Target, a DUF1330 domain-containing protein from Lichenicoccus roseus: MMSAYLIFEFGVTDWEAYRSYSAQAGPLLVRAGAEIVAMSDNATVFEGSKPGVSAIVRFDSMEQASAFYHGDEYAPLRKLRLDATADHSCIAIPGFVMPAPP

Starting nanobody, numbered sequentially along the chain: QVQLQESGGGLVQAGGSLRLSCAASGSTLINSIPGWYRQAPGKQRELVAAIGLEGSTSYANSVKGRFTISRDNAANTVYLQMNSLKPEDTAVYYCNVLQFFRRPGTGDYWGQGTQVTVSS

A model of the two together, with the target as the first chain:
Amino acid sequence: MMSAYLIFEFGVTDWEAYRSYSAQAGPLLVRAGAEIVAMSDNATVFEGSKPGVSAIVRFDSMEQASAFYHGDEYAPLRKLRLDATADHSCIAIPGFVMPAPP
Amino acid sequence: QVQLQESGGGLVQAGGSLRLSCAASGSTLINSIPGWYRQAPGKQRELVAAIGLEGSTSYANSVKGRFTISRDNAANTVYLQMNSLKPEDTAVYYCNVLQFFRRPGTGDYWGQGTQVTVSS
């Protein structure tokens, strides 16, 4: 199984709580072996609308992404994030399996 | 490691203005979300203003319309322009920087604080 990407999108409604969440979530992501590959709170909109923050986080597998999201260490931070935000989504998608070069 | 140094505090008459500066060294402010907090004697520290990775801003209701946060990434500095100051704004003001790294994650850095005193 190849890498997995968590994609977060949300609008911040409580910036103090969001900053507290971010400060605590970062070290946890490092310990989980994750990588923040992209993040913005003012993404360029080509079509549709955005709630404010978009982030893409890479994990080594869908299993690891799911274990992080549902794990005991993340659970209180997940609640803090959800309480500090609106119009939120978080999805996990697998990376493409790249064929071997010719 | 980021080091933060605030300046620009002092004594000012009610209705006056001050501009606080927070100079960062040791790393760039790119990929960070800086903020200004304040703490009055006997009160909890509160977030006054924050500015996001790409310029979104947020303000405490008590300062909205009077305070403006800004950043100059080339100068590695964050500012707080404080206008129409009131005695209630008297506090120690702290610069805070939440910095994101691809790896190893995030850093949370605080300045030493600068006193702002607003006299009636």

All structures and binding effects here are computed, not measured, and may be mistaken.

## Variant 1

Taken together, G55E, N96S and L98F are predicted to strongly disfavor binding and are dropped. Binder Gly55 (CDR2) grazes target Asp41, while in CDR3, Asn96 hydrogen-bonds to target Arg19 and Leu98 rests against target Ser22 and Ala23. The variant cannot be placed reliably; charge repulsion, a lost hydrogen bond or crowding could each contribute.

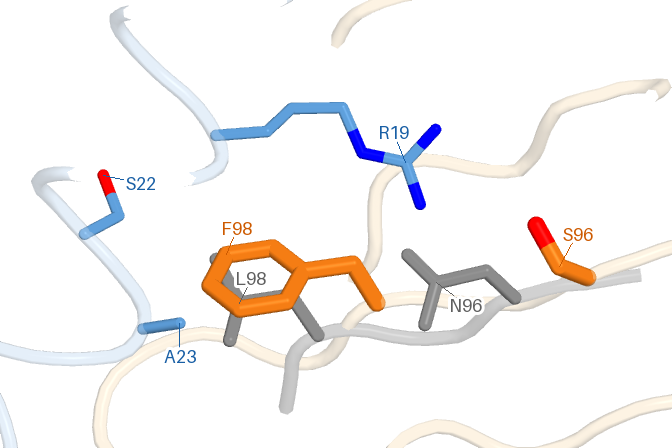
L98F and N96S near target Arg19, Ser22 and Ala23, with old side chains gray, new ones orange and target residues blue. Each close-up shows one of several predicted models, with close polar atoms joined by dashes; the description keeps to bonds found in a majority of the models.

## Variant 2

Following P34A in CDR1, predicted affinity increases greatly, giving a new best design. Pro34's backbone hydrogen bond to target Arg19 disappears, and alanine makes no steady contact. Binder Ile33 and Tyr37 also lose their bonds to Arg19, which gains a salt bridge with binder Asp108. Binder Ile33 and Ala50 now meet target Trp15, while Leu47 leaves it. The benefit seems indirect, perhaps from freeing the backbone of proline's constraint.

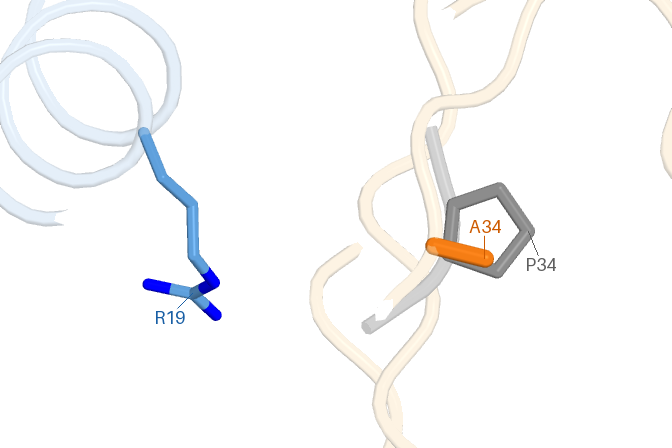
P34A beside target Arg19.

## Variant 3

For I33L, Q99L and P104R, the model expects binding to rise, and all three are kept. Binder position 33 retains target Trp15 and trades Arg19 for Tyr18, aromatic partners that suit leucine. In CDR3, position 99 makes no steady contact either way, and Arg104 only brushes target Val30, where proline had a broad footprint. Binder framework residues Tyr37 and Leu47 regain target Arg19 and Trp15, respectively. No single substitution can be credited.

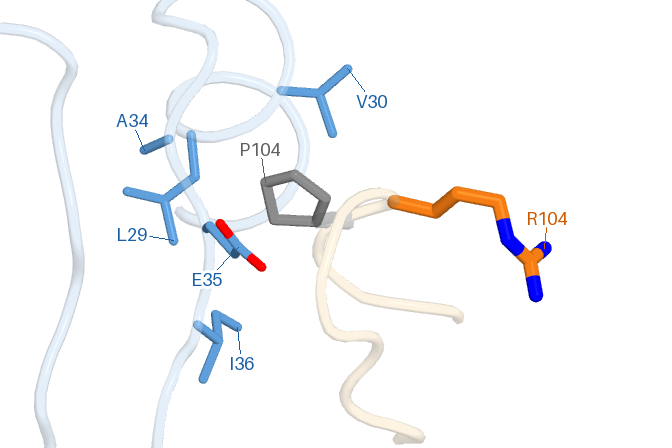
P104R near target Leu29, Val30, Ala34, Glu35 and Ile36.

## Variant 4

The predicted consequence of L53I in CDR2 is preserved binding, and it is not adopted. Like leucine, isoleucine lies against target Met39 and bonds through its backbone to Asp41; it also reaches Ser40. Binder Gly55 gains a hydrogen bond and Thr106 loses one. Either aliphatic shape seems to suit the methionine.

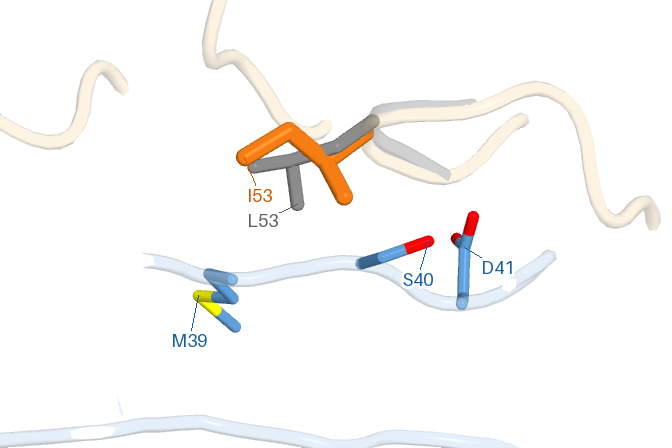
L53I beside target Met39, Ser40 and Asp41.

## Variant 5

The binder's CDR3 is altered by G105V, T106Y and D108W. Its modelled grip loosens sharply, and the set is discarded. Gly105 sits close to target Gly26, Thr106 hydrogen-bonds to the backbone of target Ser22 and Ala23, and Asp108 pairs with target Arg19. No dependable complex emerges, plausibly because bulky groups displace small or polar ones along this helix.

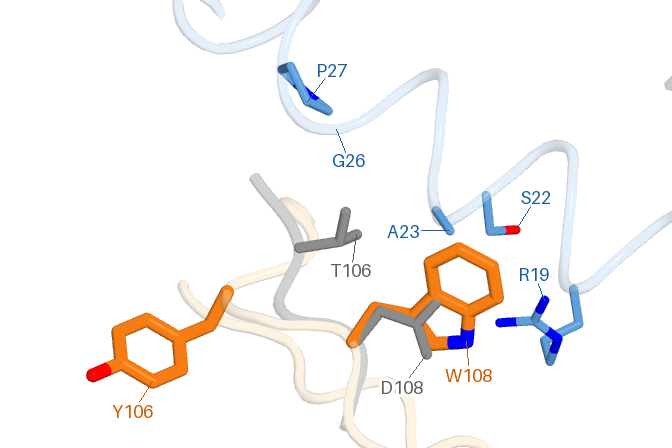
D108W and T106Y laid onto the earlier pose, near target Arg19, Ser22, Ala23 and Gly26.

## Variant 6

Taken on its own, L98Y is predicted to strongly disfavor binding, so leucine stays. Binder Leu98 fits against the small target residues Ser22 and Ala23, whereas tyrosine leaves the binding mode uncertain. There is probably too little room for a ring.

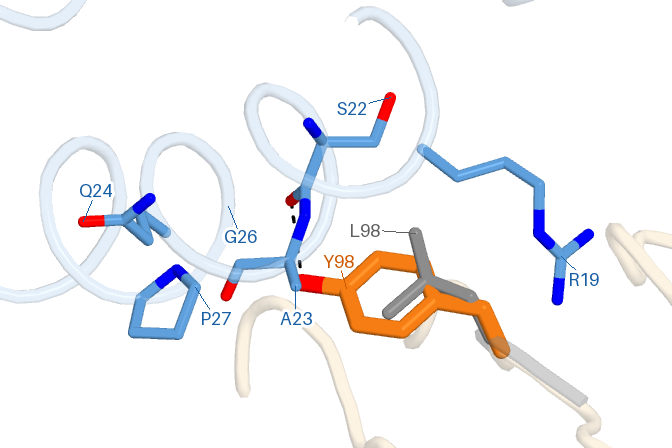
L98Y near target Arg19, Ser22, Ala23 and Gly26.

## Variant 7

Relative to the best design so far, predicted affinity following L53I and S58D is maintained, and neither is kept. Binder Ile53 again preserves the contacts with target Met39 and Asp41, and Asp58 touches target Trp15 as serine does. This edge of CDR2 apparently tolerates a small acidic group.

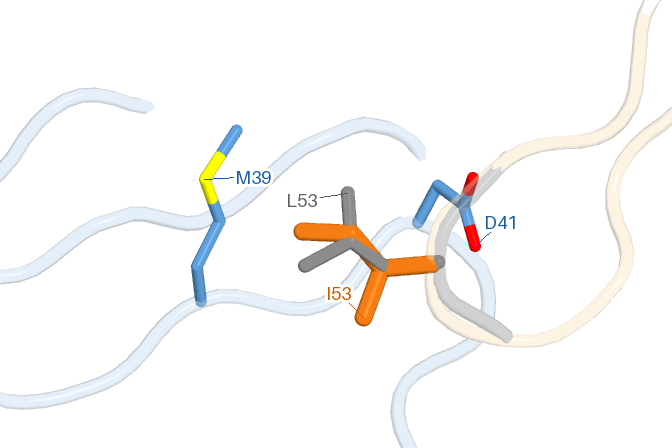
L53I beside target Met39 and Asp41.

## Variant 8

For L33M and L53F, the model expects binding to fall, and both are dropped. Each retains its target partners: Trp15 and Tyr18 for Met33, Met39 and Asp41 for Phe53. However, binder Tyr37 loses its hydrogen bond to target Arg19, and binder Glu54 approaches the like-charged target Asp41. The new shapes may shift the binder unfavorably.

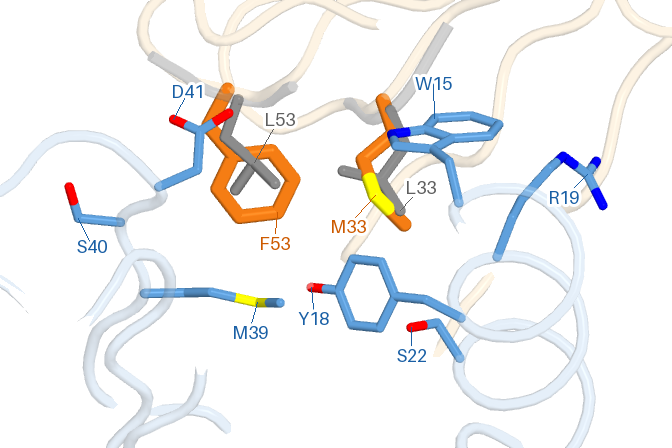
L33M and L53F near target Trp15, Tyr18, Met39 and Asp41.

## Variant 9

The predicted consequence of E54N, T106L and D108N is greatly weakened binding, so none is retained. Binder Glu54 hydrogen-bonds to target Ser40, leucine lacks Thr106's hydroxyl, and asparagine lacks the charge that Asp108 offers target Arg19. The model finds no trustworthy arrangement, perhaps because several polar anchors change at once.

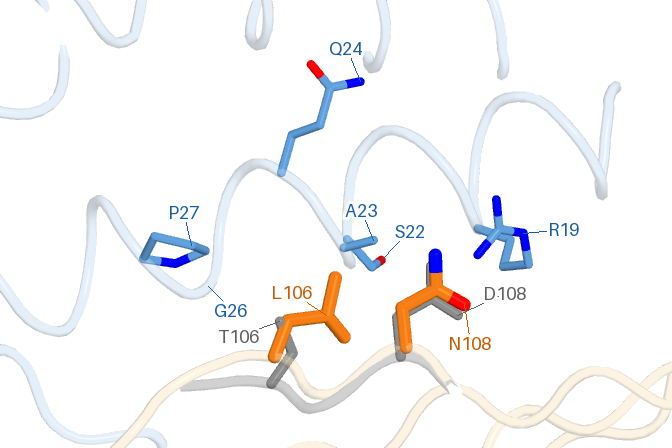
T106L and D108N laid onto the earlier pose, near target Arg19, Ser22, Ala23 and Gly26.

## Variant 10

With G52M and L98I, the binder's modelled grip loosens considerably, and the pair is set aside. Binder Gly52 (CDR2) lies close to target Trp15 and Asp41, probably leaving little space for methionine. Isoleucine branches nearer the backbone than Leu98 and may fit target Ser22 and Ala23 less well. The variant's placement is unresolved.

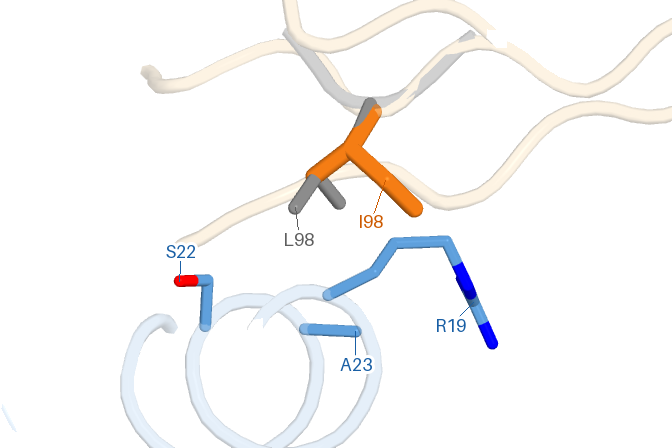
L98I laid onto the earlier pose, near target Arg19, Ser22 and Ala23.

## Variant 11

By itself, L53Y is predicted to strongly disfavor binding and is not kept. Tyrosine retains target Met39 and Asp41, reaches target Val53 and hydrogen-bonds to target Tyr18. Yet binder Ala50 loses target Trp15, and binder Thr106 loses its bond to target Ser22. Together with variant 8, this suggests that a ring here disturbs the wider fit despite any added contacts.

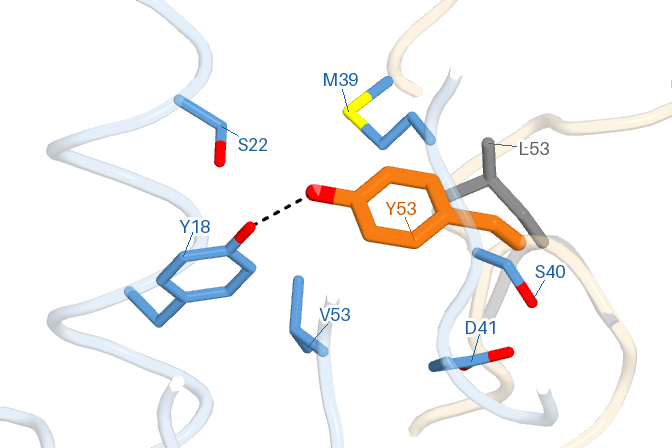
L53Y among target Tyr18, Met39, Asp41 and Val53.

## Variant 12

Following R103V in CDR3, predicted affinity is maintained, and the best design so far stands. Binder Arg103 forms a salt bridge with target Glu35 but also lies near target Arg58. Valine still touches Glu35 and removes both the attraction and the repulsion, which may roughly cancel.

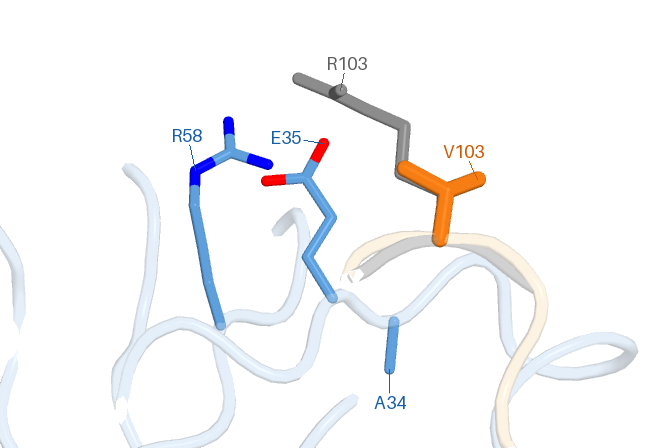
R103V near target Ala34, Glu35 and Arg58.

## Variant 13

For L33F, L98I and G105A, the model expects binding to fall steeply, and all are dropped. The binder docks differently: Phe33 leaves target Trp15 and Tyr18 for Gly26, Pro27 and Val30, Ile98 moves toward target Pro27 and Arg31, and Ala105 meets Val30. These contacts probably reflect a poor fit at the original site.

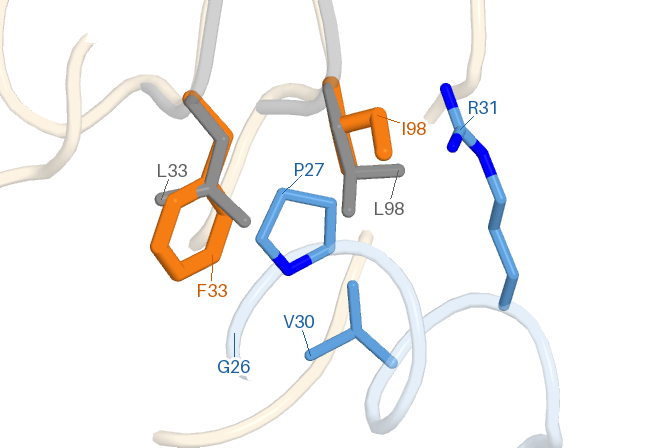
L33F and L98I near target Gly26, Pro27, Val30 and Arg31, with the old binder laid onto the new pose.

## Variant 14

The predicted consequence of L29I and F101W is strengthened binding, and both are carried forward. Binder position 29 (CDR1) has no steady contact, and position 101 (CDR3) only skims target Ile36, before and after. Binder Gly55 gains a backbone hydrogen bond to target Asp41, while Glu54 and Arg102 lose some packing. These contacts do not clearly explain the gain.

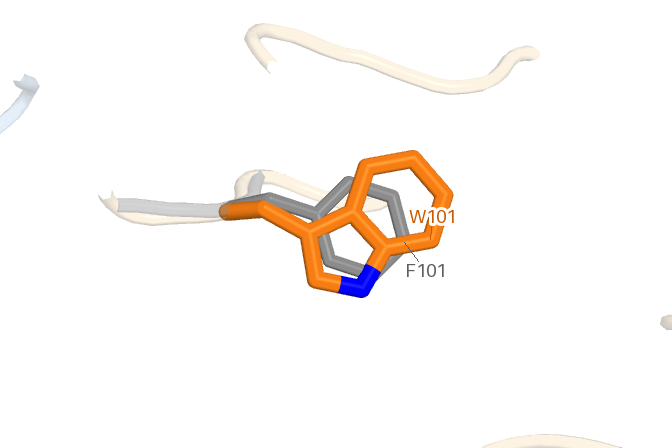
F101W, with no target residue close enough to be drawn.

## Variant 15

The binder is altered by I30S, G55R and T106V. Its modelled grip loosens, and the substitutions are discarded. Binder position 30 remains without steady contact, and Arg55 reaches target Asn42 without forming a salt bridge to Asp41. Valine matches Thr106's shape and still touches target Gly26, but cannot bond to the helix backbone. This, along with binder Tyr37 losing its bond to target Arg19, may account for the decline.

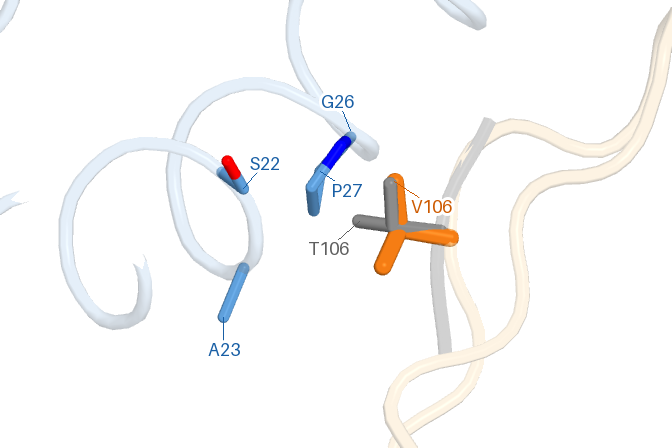
T106V near target Ser22, Ala23, Gly26 and Pro27.

## Variant 16

In combination, R102Y and G105N are predicted to strongly disfavor binding and are not adopted. Binder Arg102 forms a salt bridge with target Glu35 and a backbone-to-backbone hydrogen bond with target Ile36. Neither Tyr102 nor Asn105 makes steady contact, and binder Thr106 loses its bond to target Ser22. This stretch of CDR3 seems to lift away.

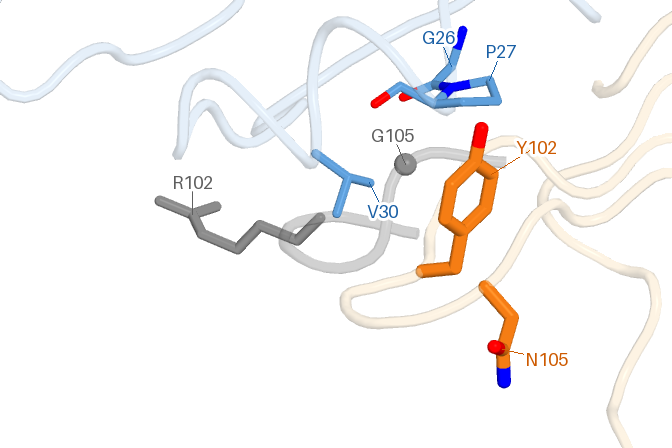
R102Y and G105N near target Gly26, Pro27 and Val30, with the old binder laid onto the new pose.

## Variant 17

Following L33I, S58P and F100A, predicted affinity decreases greatly, and none is kept. Binder Leu33 and Ser58 both touch target Trp15, and Phe100 spans target Ser22 and Met39. No convincing complex forms. Alanine may leave a cavity and proline may distort CDR2, but their effects cannot be separated.

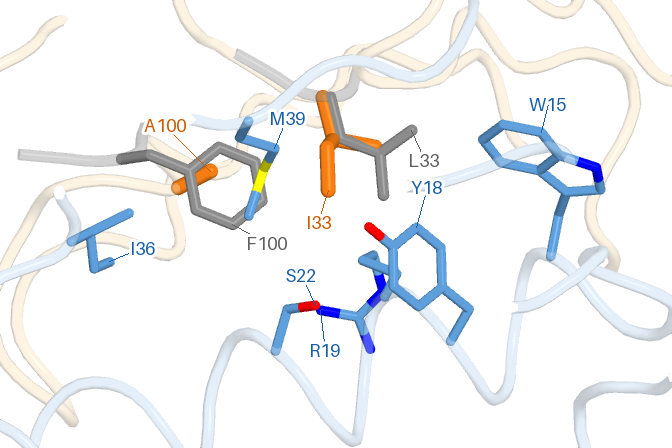
L33I and F100A laid onto the earlier pose, near target Trp15, Tyr18, Ser22 and Met39.

## Variant 18

For G52L and D108E, the model expects binding to fall sharply, and both are dropped. The binder relocates, with Leu52 against target Arg19, Ser22 and Ala23, and Glu108 pairing with target Arg31 instead of Arg19. As in variant 10, a large side chain at binder position 52 may be incompatible with the original site.

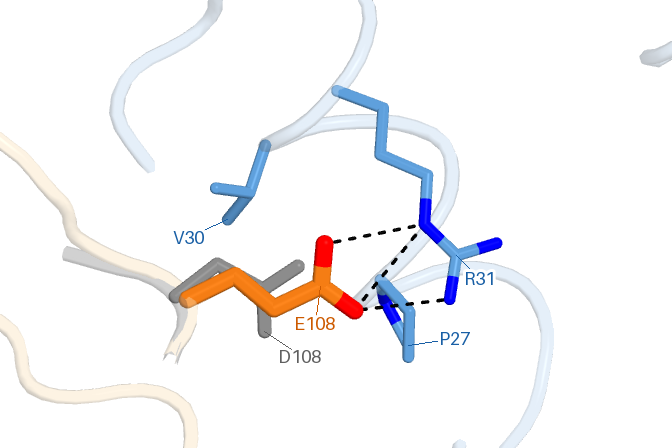
D108E near target Pro27, Val30 and Arg31, with the old binder laid onto the new pose.

## Final design

Variant 14 is the best overall, carrying L29I, I33L, P34A, Q99L, F101W and P104R. Its interface is modelled with confidence, and its predicted binding far exceeds that of the starting nanobody.

Final sequence: QVQLQESGGGLVQAGGSLRLSCAASGSTIINSLAGWYRQAPGKQRELVAAIGLEGSTSYANSVKGRFTISRDNAANTVYLQMNSLKPEDTAVYYCNVLLFWRRRGTGDYWGQGTQVTVSS

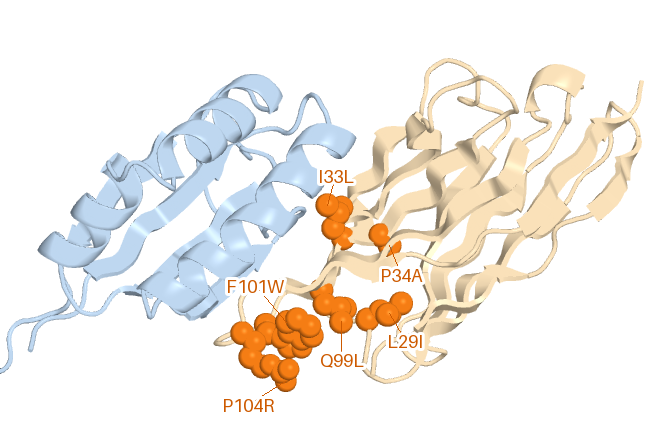
The final complex, with the target pale blue, the binder pale orange and side chains that differ from the start as orange spheres.

## What the target favors

The predictions favor nonpolar cover for target Trp15 from binder Leu33, Leu47 and Ala50, with alanine rather than proline at binder position 34. Target Arg19 takes a hydroxyl from binder Tyr37 and a carboxylate from Asp108. Further along that helix, target Ser22 and Ala23 suit binder Leu98 and the hydroxyl of Thr106, while binder Phe100 bridges to target Met39.

Leucine or isoleucine at binder position 53 also suits Met39, and the CDR2 backbone bonds to target Asp41. Target Glu35 pairs with binder Arg102, whereas the charge of Arg103 appears dispensable.

The clearest predicted liability is tyrosine at binder position 53 or 98. Enlarging binder Gly52 or Gly105, shrinking Phe100, and replacing Arg102, Thr106 or Asp108 also look unfavorable, although these changes were tested only alongside others.